An arginine stands out on one strand of our target, a DUF493 domain-containing protein. The starting antibody Fv meets it with acidic and aromatic side chains from its light domain (VL), while the heavy domain (VH) reaches a helix and the C-terminal loop. All structures and binding effects here are computed predictions, not measurements.

Target: MNIIDNTHQHRNAEEFYSSLKEKLEENHQFPEEYLFKFIFPNDNEKLSEIYRIFDGLQYTINTRESANGKYISTSIQVFVMDAQQVIHLYQEVQKIEGVVAL

Starting Fv: VH: EVQLLESGGGLVQPGGSLRLSCAASGFTFSDYSMSWVRQAPGKGLEWVSSILARNDNTYYADSVKGRFTISRDNSKNTLYLQMNSLRAEDTAVYYCARNNGVIPWSLDALDVWGQGTTVTVSS VL: QAVLTQPASLSASPGASASLTCTLRSGFNVGDEDIYWYQQKPGSPPQYLLRYQSDKNKQQGSGVPSRFSGSKDASANAGILLISGLQSEDEADYYCMITDGPDLVFGGGTKLTVL

In silico complex, binder last:
């Protein structure tokens, strides 16, 4: 009940990631470059947490402040081996409070 | 069949209030972020508000902040927009839309839209 | 200054191709943005057409014909919707969109006339 569900309703995290795995496998030919996009409040601590999650991977990162300066948008291009690696990275980033994947 | 159906539009005086509803069917409503988008007569599309699937965080266009409140009831498969302190410039067709990019709980592609409900703010 | 600028109208002949542009203002780089496209016919809600980031990172909307495609013109800082083999039913309003933080930002729309 605690990994995906931060609302008042129960969700099955295993079902979400199984469905995502199928969608990734249908739409990609791994290994390949994959683009992550995240938004979060303009907070350098959260950006640092994201860097640590991707540490040791071959990636390119670009960031931009939103027009009102309240948010950072981050694009991370990563060479990934399979859908499970993509899911693992989403799971790690989603542990960061206030970070939203796009 | 995935469907969204808005209701609750009508004629209201400036300063008045109105609550819009969006009934969802054909998909697991709680898995998706949802948005409201409006279109004034003869004008383009304007994003109004979004609510996340995952933690019910809400976001608003500056033009409606403090006046409008987005909410959802996953047990009823229904999205809401409470509109207070209405102004003439709020006159529009209001669309309910489902966010669904690669990640269904994201705030990007609006892949399914309702038919809209009309709000007219006039003396 | 508007974030996204689209020409108000465009005309093209049946069977031809149309390129609809969506220009980002200074401070945005089109190479960094996902560009979303929507079609709206008179009296109807918008319909999602596609998302384009790159040739290897794109998404076609459900049931959208392959004659609709996306691209970018980096020198113009613009996203492009290409409609090839124009048909009369392609006459519609077309909106581009990007995300800006949590905000969904639309262009002003282009009315495409097929004559």
């Amino acid at each position: 009940m605690n990994i995906i569900d931060n609302t008042h309703q129960h969700r099955n995290a295993e079902e979400f990631y199984s469905s995502l795995k199928e969608k990734l496998e249908e739409n990609h030919q791994f290994p390949e470059e994959y683009l992550f996009k995240f938004i979060f409040p303009n907070d350098n601590e959260k950006l640092s947490e994201i860097y640590r999650i991707f540490d040791g991977l071959q990636y390119t990162i670009n960031t931009r402040e939103s027009a009102n300066g309240k948010y950072i948008s981050t694009s991370i291009q990563v060479f990934v081996m399979d859908a499970q690696q993509v899911i693992h990275l989403y799971q790690e980033v989603q542990k960061i409070e206030g970070v939203v994947a796009l | 069949e995935v469907q969204l159906l808005e209701s609750g539009g009508g004629l209201v005086q400036p300063g008045g209030s109105l609550r819009l509803s969006c009934a969802a069917s054909g998909f697991t409503f709680s898995d998706y972020s949802m948005s409201w988008v409006r279109q004034a007569p003869g004008k383009g599309l304007e994003w109004v508000s979004s609510i996340l699937a995952r933690n019910d965080n809400t976001y608003y266009a500056d033009s409606v902040k403090g006046r409008f409140t987005i909410s959802r009831d996953n047990s009823k498969n229904t999205l809401y927009l409470q509109m207070n302190s209405l102004r003439a410039e709020d006159t529009a067709v209001y669309y309910c839309a489902r966010n669904n990019g690669v990640i269904p709980w994201s705030l990007d592609a609006l892949d399914v839209w309702g038919q809209g409900t009309t709000v007219t703010v006039s003396s | 200054q508007a974030v996204l600028t689209q020409p108000a109208s465009l005309s093209a002949s049946p069977g031809a191709s149309a390129s609809l542009t969506c220009t980002l203002r200074s401070g945005f780089n089109v190479g960094d943005e996902d560009i979303y496209w929507y079609q709206q016919k008179p009296g109807s809600p918008p319909q999602y057409l596609l998302r384009y980031q790159s040739d290897k990172n794109k998404q076609q909307g459900s049931g959208v014909p392959s004659r609709f495609s996306g691209s970018k013109d980096a020198s113009a800082n613009a996203g492009i919707l290409l409609i090839s083999g124009l048909q009369s039913e392609d006459e519609a309003d077309y909106y581009c969109m990007i995300t800006d933080g949590p905000d969904l930002v639309f262009g002003g729309g282009t009315k495409l006339t097929v004559l």

Numbering runs sequentially along each chain, not by an antibody scheme. Binder residues carry VH or VL, and unprefixed residues, such as that arginine, R64, are the target's. Each variant is made from the best design so far, called the parent.

## Variant 1: VH S30A, VL G101Q

At a quick pass, this pair seems to hurt predicted binding badly. In the parent, VH S30 has no stable contact, while VL G101 in CDR-L3 lies close to I39, S66, Y71 and S73. The variant cannot be placed reliably on the target. Glutamine may crowd a spot that suits glycine, though its effect is not isolated.

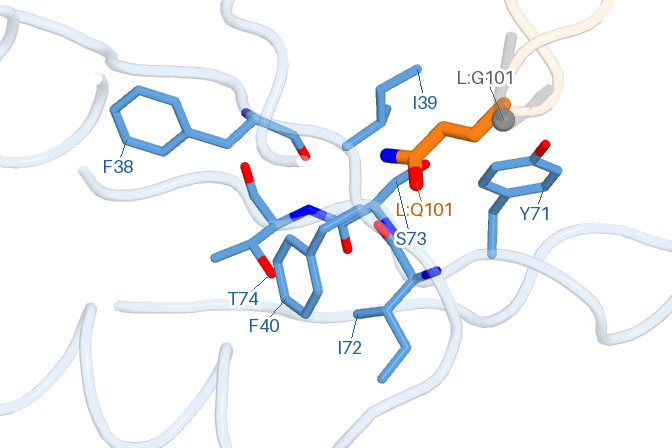
VL G101Q overlaid on the parent's pose near I39, Y71 and S73, with the old side chain gray, the new one orange and target residues blue. Dashes in these pictures mark polar contacts in a single prediction; the text follows the consensus of the predictions, so the two can differ.

## Variant 2: VL F28L, VL D100N

Against the target, this form is predicted to perform worse than the parent. VL F28 rests against R64, which leucine only grazes. VL D100 forms a salt bridge with R64, touches S66 and hydrogen-bonds to the A67 backbone; asparagine keeps just a hydrogen bond to R64. The binder shifts and finds other contacts, apparently too little to offset the looser hold on the arginine.

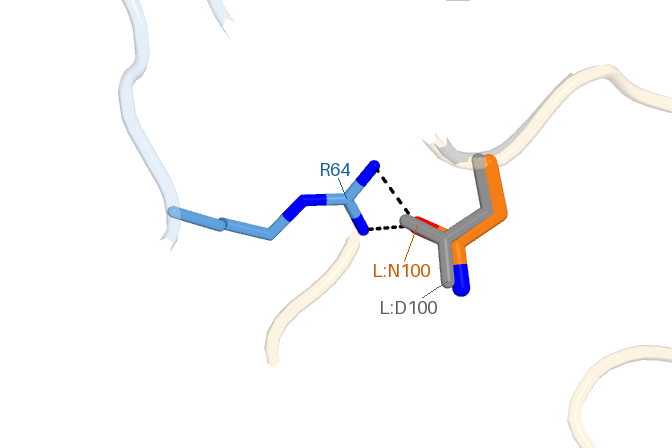
VL D100N beside R64, with the parent overlaid on the new pose.

## Variant 3: VH R54L, VL D100W

Introducing these substitutions lowers predicted affinity. VH R54 lies against Q94, whereas leucine merely brushes N6 and F16. VL W100 covers S66 and A67 and hydrogen-bonds to the E65 backbone, but cannot supply the salt bridge to R64. The binder also moves, taking VH Y59 and VL P102 off Y71. Any of these losses could contribute.

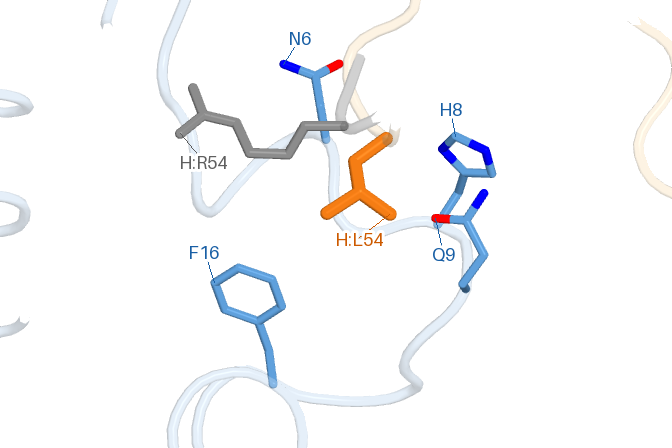
VH R54L near N6, Q9 and F16, with the parent overlaid on the new pose.

## Variant 4: VL Q53R, VL D100H

On a first look, this pair appears to weaken modelled binding. VL R53 in CDR-L2 keeps the contact with L35 and adds a hydrogen bond to Q77. VL H100 leans on R64 without pairing with its charge, and the contacts with Y71 go as the pose changes. These losses probably outweigh the new bond.

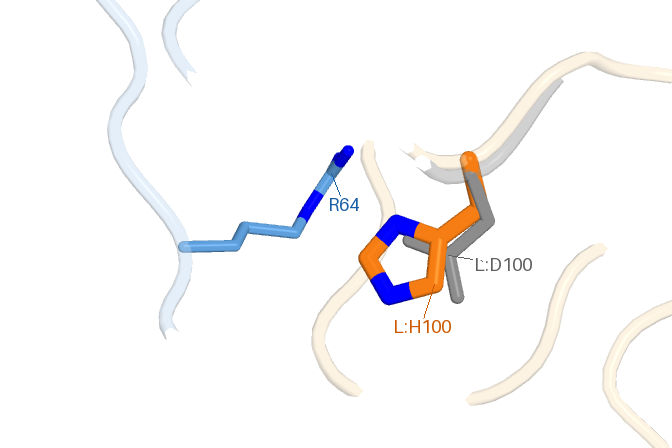
VL D100H beside R64, with the parent overlaid on the new pose.

## Variant 5: VL G101Q, VL P102E

This form is computed to fare worse against the target than the parent. VL Q101 does find room against I39, in a shifted pose. However, the VL P102 ring sat on I39 and Y71, and glutamate only skims V100 and L102. A flexible, charged side chain is plausibly a poor replacement on that hydrophobic patch.

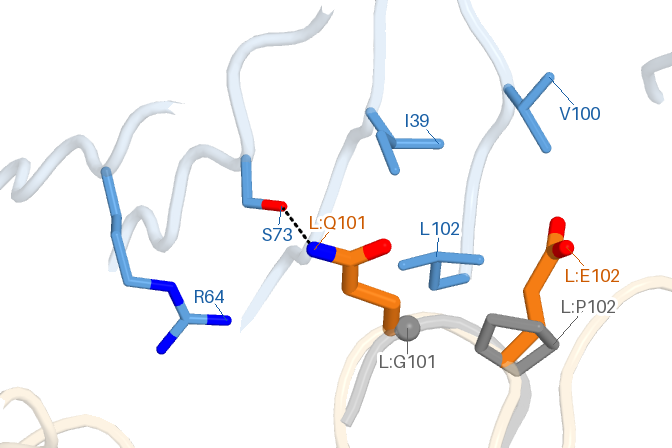
VL G101Q and VL P102E near I39, V100 and L102, with the parent overlaid on the new pose.

## Variant 6: VH Y59R, VL F28H

Making these substitutions sharply decreases predicted affinity. Both alter aromatic contacts of the parent: VH Y59 with Y71, and VL F28 with R64. More polar replacements may serve these surfaces poorly, but with no dependable pose there are no new contacts to confirm it.

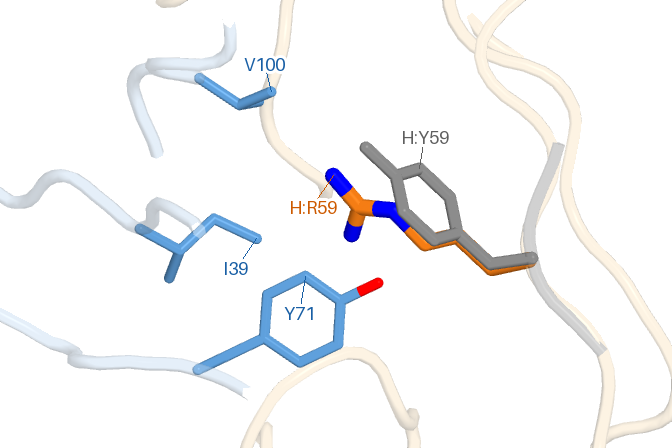
VH Y59R overlaid on the parent's pose near I39, Y71 and V100.

## Variant 7: VH A53Q, VL E33W

A quick reading suggests that this pair harms predicted binding. VH A53 has no steady partner, and glutamine only just reaches Q9 and F16. VL E33 gives up its salt bridge to R64 for tryptophan packing on the same residue. In the shifted pose, a ring seems not to make up for the lost charge.

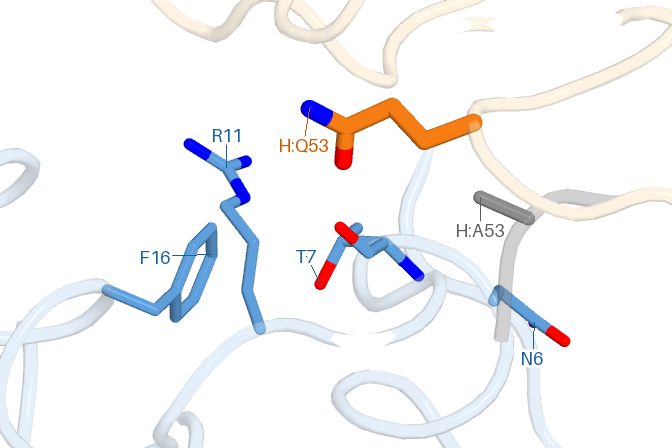
VH A53Q near N6, T7, R11 and F16.

## Variant 8: VH S106T, VL D100N

Against the target, this form is predicted to be on a par with the parent, which stays. VL N100 again keeps only a hydrogen bond to R64. In CDR-H3, VH S106 hardly touches A101, while threonine settles against L102. The binder moves off Y71 and brings VH V102 against K23, L24 and N27, so gains may balance losses.

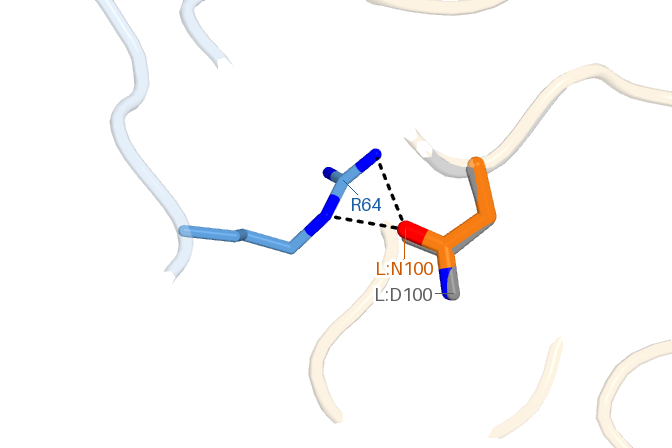
VL D100N next to R64, with the parent superimposed on the new pose.

## Variant 9: VL D32Q, VL D100L

Introducing this pair leaves predicted affinity about unchanged, and the parent is kept. VL position 32 makes only glancing contacts before and after, and VL L100 loses the salt bridge to R64. VH V102 gains the same contacts as in variant 8, but it also does so in variant 3, which fares worse. The contacts do not explain this tolerance.

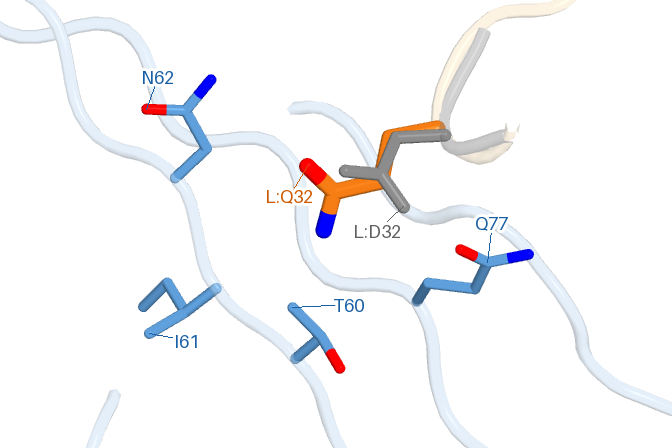
VL D32Q near T60, N62 and Q77, with the parent overlaid on the new pose.

## Variant 10: VH I103A, VL D34F

At a quick pass, this pair seems to help predicted binding. VL D34 forms a salt bridge with K37; phenylalanine instead lies across L35, K37 and L102. Lysine has a long hydrocarbon stem, so together with the leucines it can offer a good surface for a ring. As the pose adjusts, VH A103 touches F16 where isoleucine touched Y90. The credit cannot yet be divided, and both substitutions pass into the new parent.

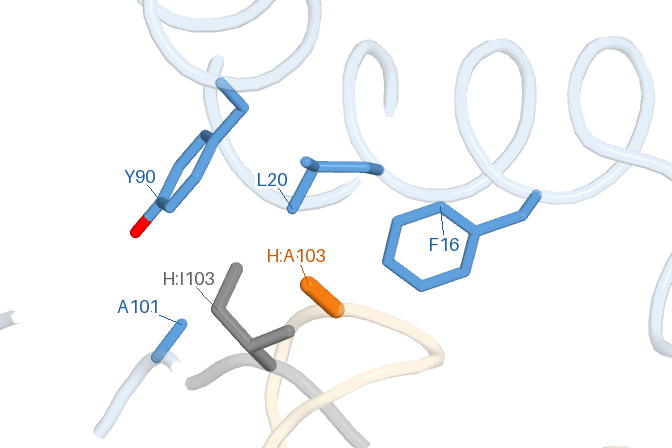
VH I103A among F16, L20, Y90 and A101.

## Variant 11: VH W105F, VL F34D

This form is expected to bind the target less well than the new parent. VH W105 nestles among F38, Y90, Q94, V99, V100 and A101. Phenylalanine keeps most of this, including the backbone hydrogen bond with A101, and reaches V93 but loses Y90. Restoring VL D34 recovers the K37 salt bridge at the cost of the ring's packing. This fits a preference for broad nonpolar contact at either site or both.

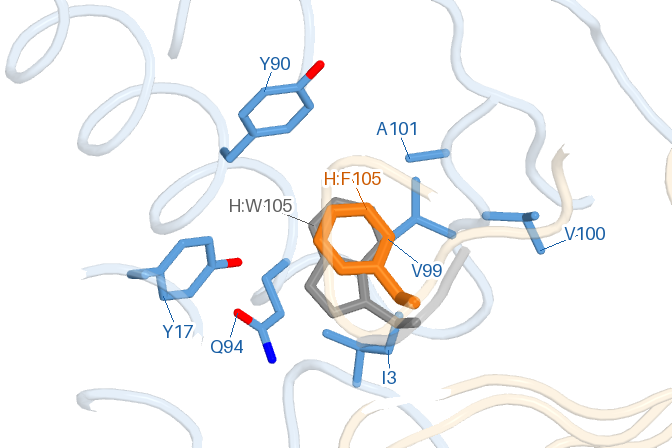
VH W105F among Y90, Q94, V99, V100 and A101.

## Variant 12: VH W105P, VL T99Q

Putting these substitutions into the binder reduces computed affinity. VH P105 retains only a faint contact with A101: proline has neither the large ring nor a backbone NH, and the main-chain hydrogen bond disappears. VL Q99 loses threonine's backbone hydrogen bond to R64 and its close fit with L102, and VL F34 also leaves L102. Either substitution could account for the decline.

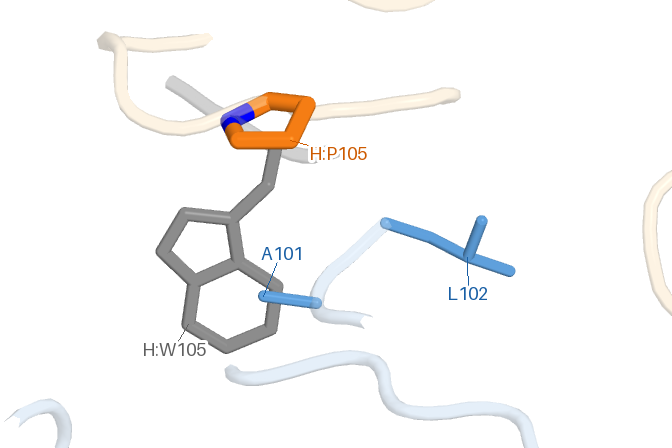
VH W105P near A101 and L102, with the parent overlaid on the new pose.

## Variant 13: VL T99S, VL D100F

On a first look, this pair appears to hurt modelled binding. VL S99 still touches L102, and VL F100 still covers S66 and A67. What goes is the polar hold on R64, both the backbone hydrogen bond from VL T99 and the salt bridge from VL D100. With the pose steady, that is a likely cause, although VH A103 also loses F16.

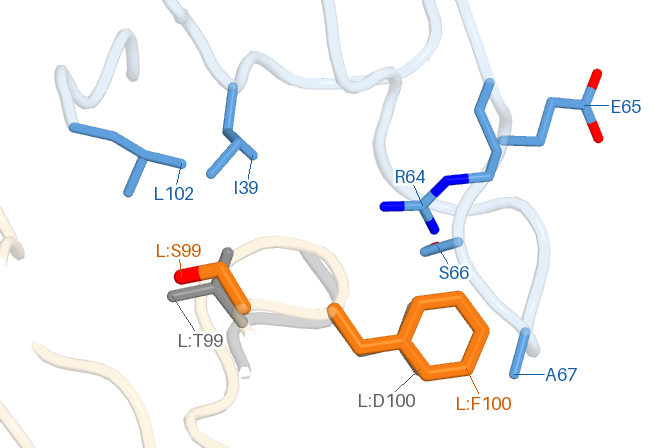
VL T99S and VL D100F near R64, S66, A67 and L102.

## Variant 14: VH A103P, VL G101K

Against the target, this form is predicted to perform far worse than the parent. No reliable pose emerges. Proline may distort CDR-H3 where VH A103 meets F16, and lysine may not fit where VL G101 approaches I39, S66 and Y71. Variants 1 and 5 also enlarge this glycine and fare worse, though always alongside another substitution.

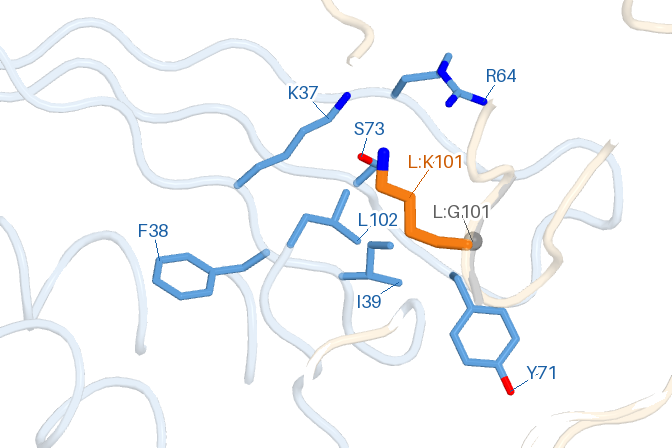
VL G101K overlaid on the parent's pose near K37, I39, R64 and Y71.

## Variant 15: VL Q53Y, VL T99I

Introducing this pair increases predicted affinity. The partners stay the same, L35 for VL Y53 and L102 for VL I99, but each leucine now meets a more hydrophobic side chain. That better match may outweigh losing the VL T99 backbone bond to R64 and a salt bridge between VL E33 and K37. The shifted pose also brings VL D32 against N62. Both substitutions are carried forward.

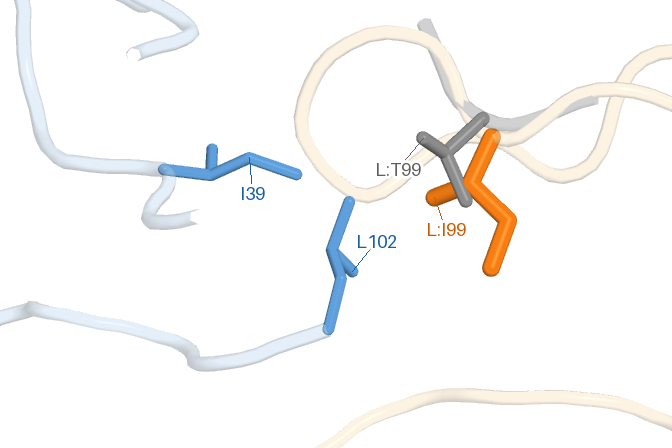
VL T99I beside I39 and L102.

## Variant 16: VL D32Y, VL P102F

A quick reading suggests that this pair weakens predicted binding. VL Y32 keeps the contacts with K37 and N62 and adds S75, while VL F102 extends from Y71 to I39 and V100. Elsewhere, VH P104 loses F16. The local gains do not explain the result; perhaps proline's rigidity matters to the shape of CDR-L3.

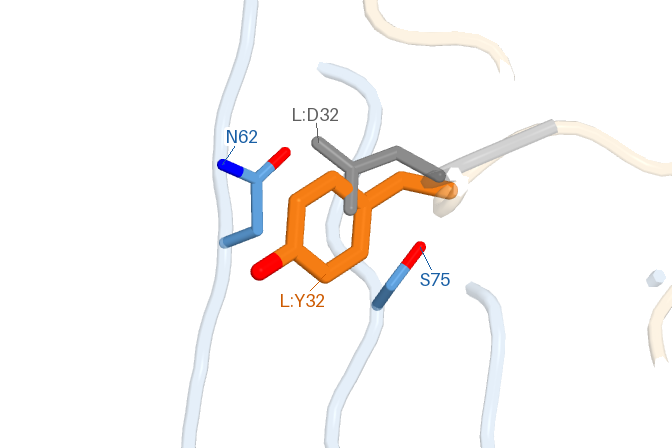
VL D32Y beside N62 and S75.

## Variant 17: VL F34M, VL D100G

This form is computed to do worse against the target than the parent. Flexible VL M34 only brushes L35 and K37, where the ring sat firmly on both and on L102. VL G100 offers a backbone hydrogen bond to R64 in place of the salt bridge and the contacts with S66 and A67. New contacts in the shifted pose apparently fail to compensate.

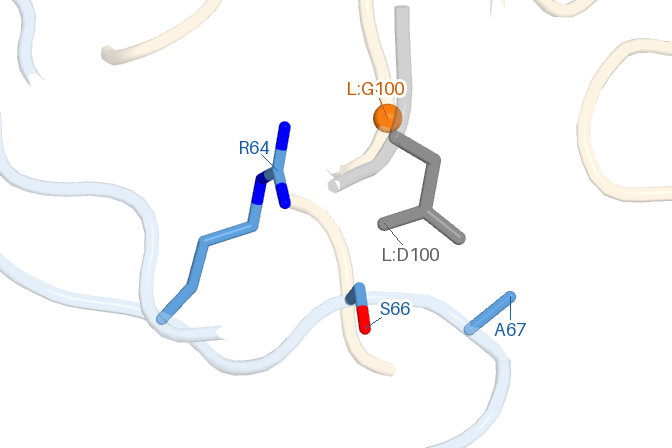
VL D100G near R64, S66 and A67.

## Variant 18: VH R54G, VH A103V

Making these substitutions raises predicted affinity. VH G54 gives up arginine's hydrogen bond to the V99 backbone and lies lightly by N2 and I3. VH V103 rests on Y90, where alanine touched F16. As the binder resettles, VH L52 and VH Y59 meet V100, and VH V102 meets Y90. Removing a long side chain, adding a compact branched one, or both may allow this closer fit, and both substitutions are kept.

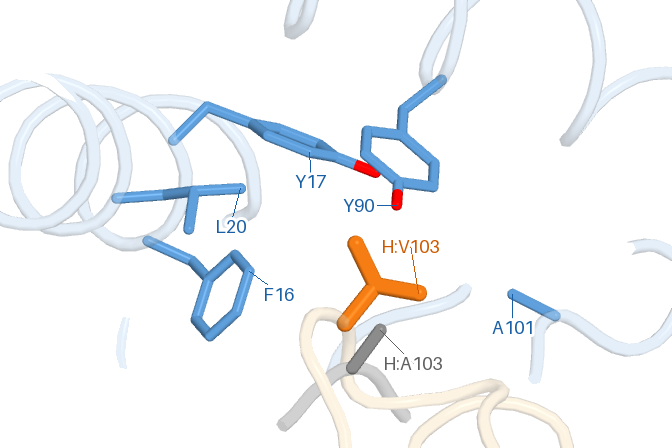
VH A103V among F16, Y17, L20, Y90 and A101.

## What the target asks of a binder

Variant 18 is the best design overall, predicted to bind far better than the start and with a confidently modelled interface. It carries VH R54G, VH I103V, VL D34F, VL Q53Y and VL T99I.

Final Fv: VH: EVQLLESGGGLVQPGGSLRLSCAASGFTFSDYSMSWVRQAPGKGLEWVSSILAGNDNTYYADSVKGRFTISRDNSKNTLYLQMNSLRAEDTAVYYCARNNGVVPWSLDALDVWGQGTTVTVSS VL: QAVLTQPASLSASPGASASLTCTLRSGFNVGDEFIYWYQQKPGSPPQYLLRYYSDKNKQQGSGVPSRFSGSKDASANAGILLISGLQSEDEADYYCMIIDGPDLVFGGGTKLTVL

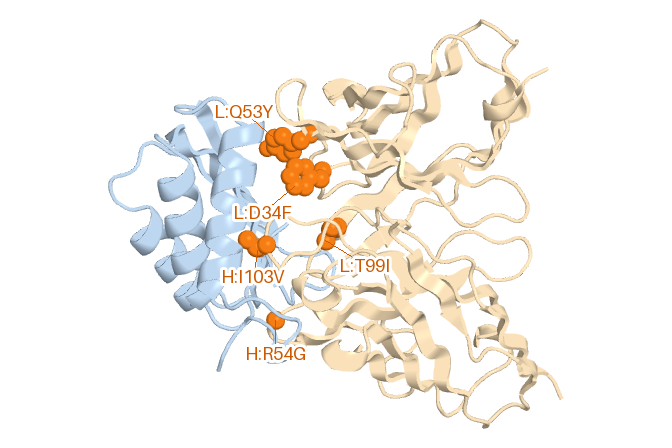
The final complex, with the target pale blue, the binder pale orange and side chains that differ from the start as orange spheres.

Because substitutions come in pairs, preferences at single positions are inferences. The predictions favor a hydrophobic CDR-H3, with VH W105 lodged among F38, Y90, V93, Q94 and the C-terminal loop, and the backbones of VH W105 and VH L107 bonded to A101. Compact VH V102, VH V103 and VH P104 cover L20, Y90 and F16. VH L52 and VH Y59 cover V100, and VH position 54 needs no side chain.

In VL, they favor aromatic rings at positions 34 and 53 and isoleucine at 99, over the surface formed by the target's L35, K37 and L102. Around R64 they favor acidic VL E33 and VL D100 beside aromatic VL F28; variants that replace VL D100 at best tie with their parent.

The predictions argue against enlarging VL G101, replacing VL P102, shrinking VH W105 or trading the acids at R64 for bulky rings. They favor nonpolar packing on the leucines and helices, with charge pairing kept at the arginine.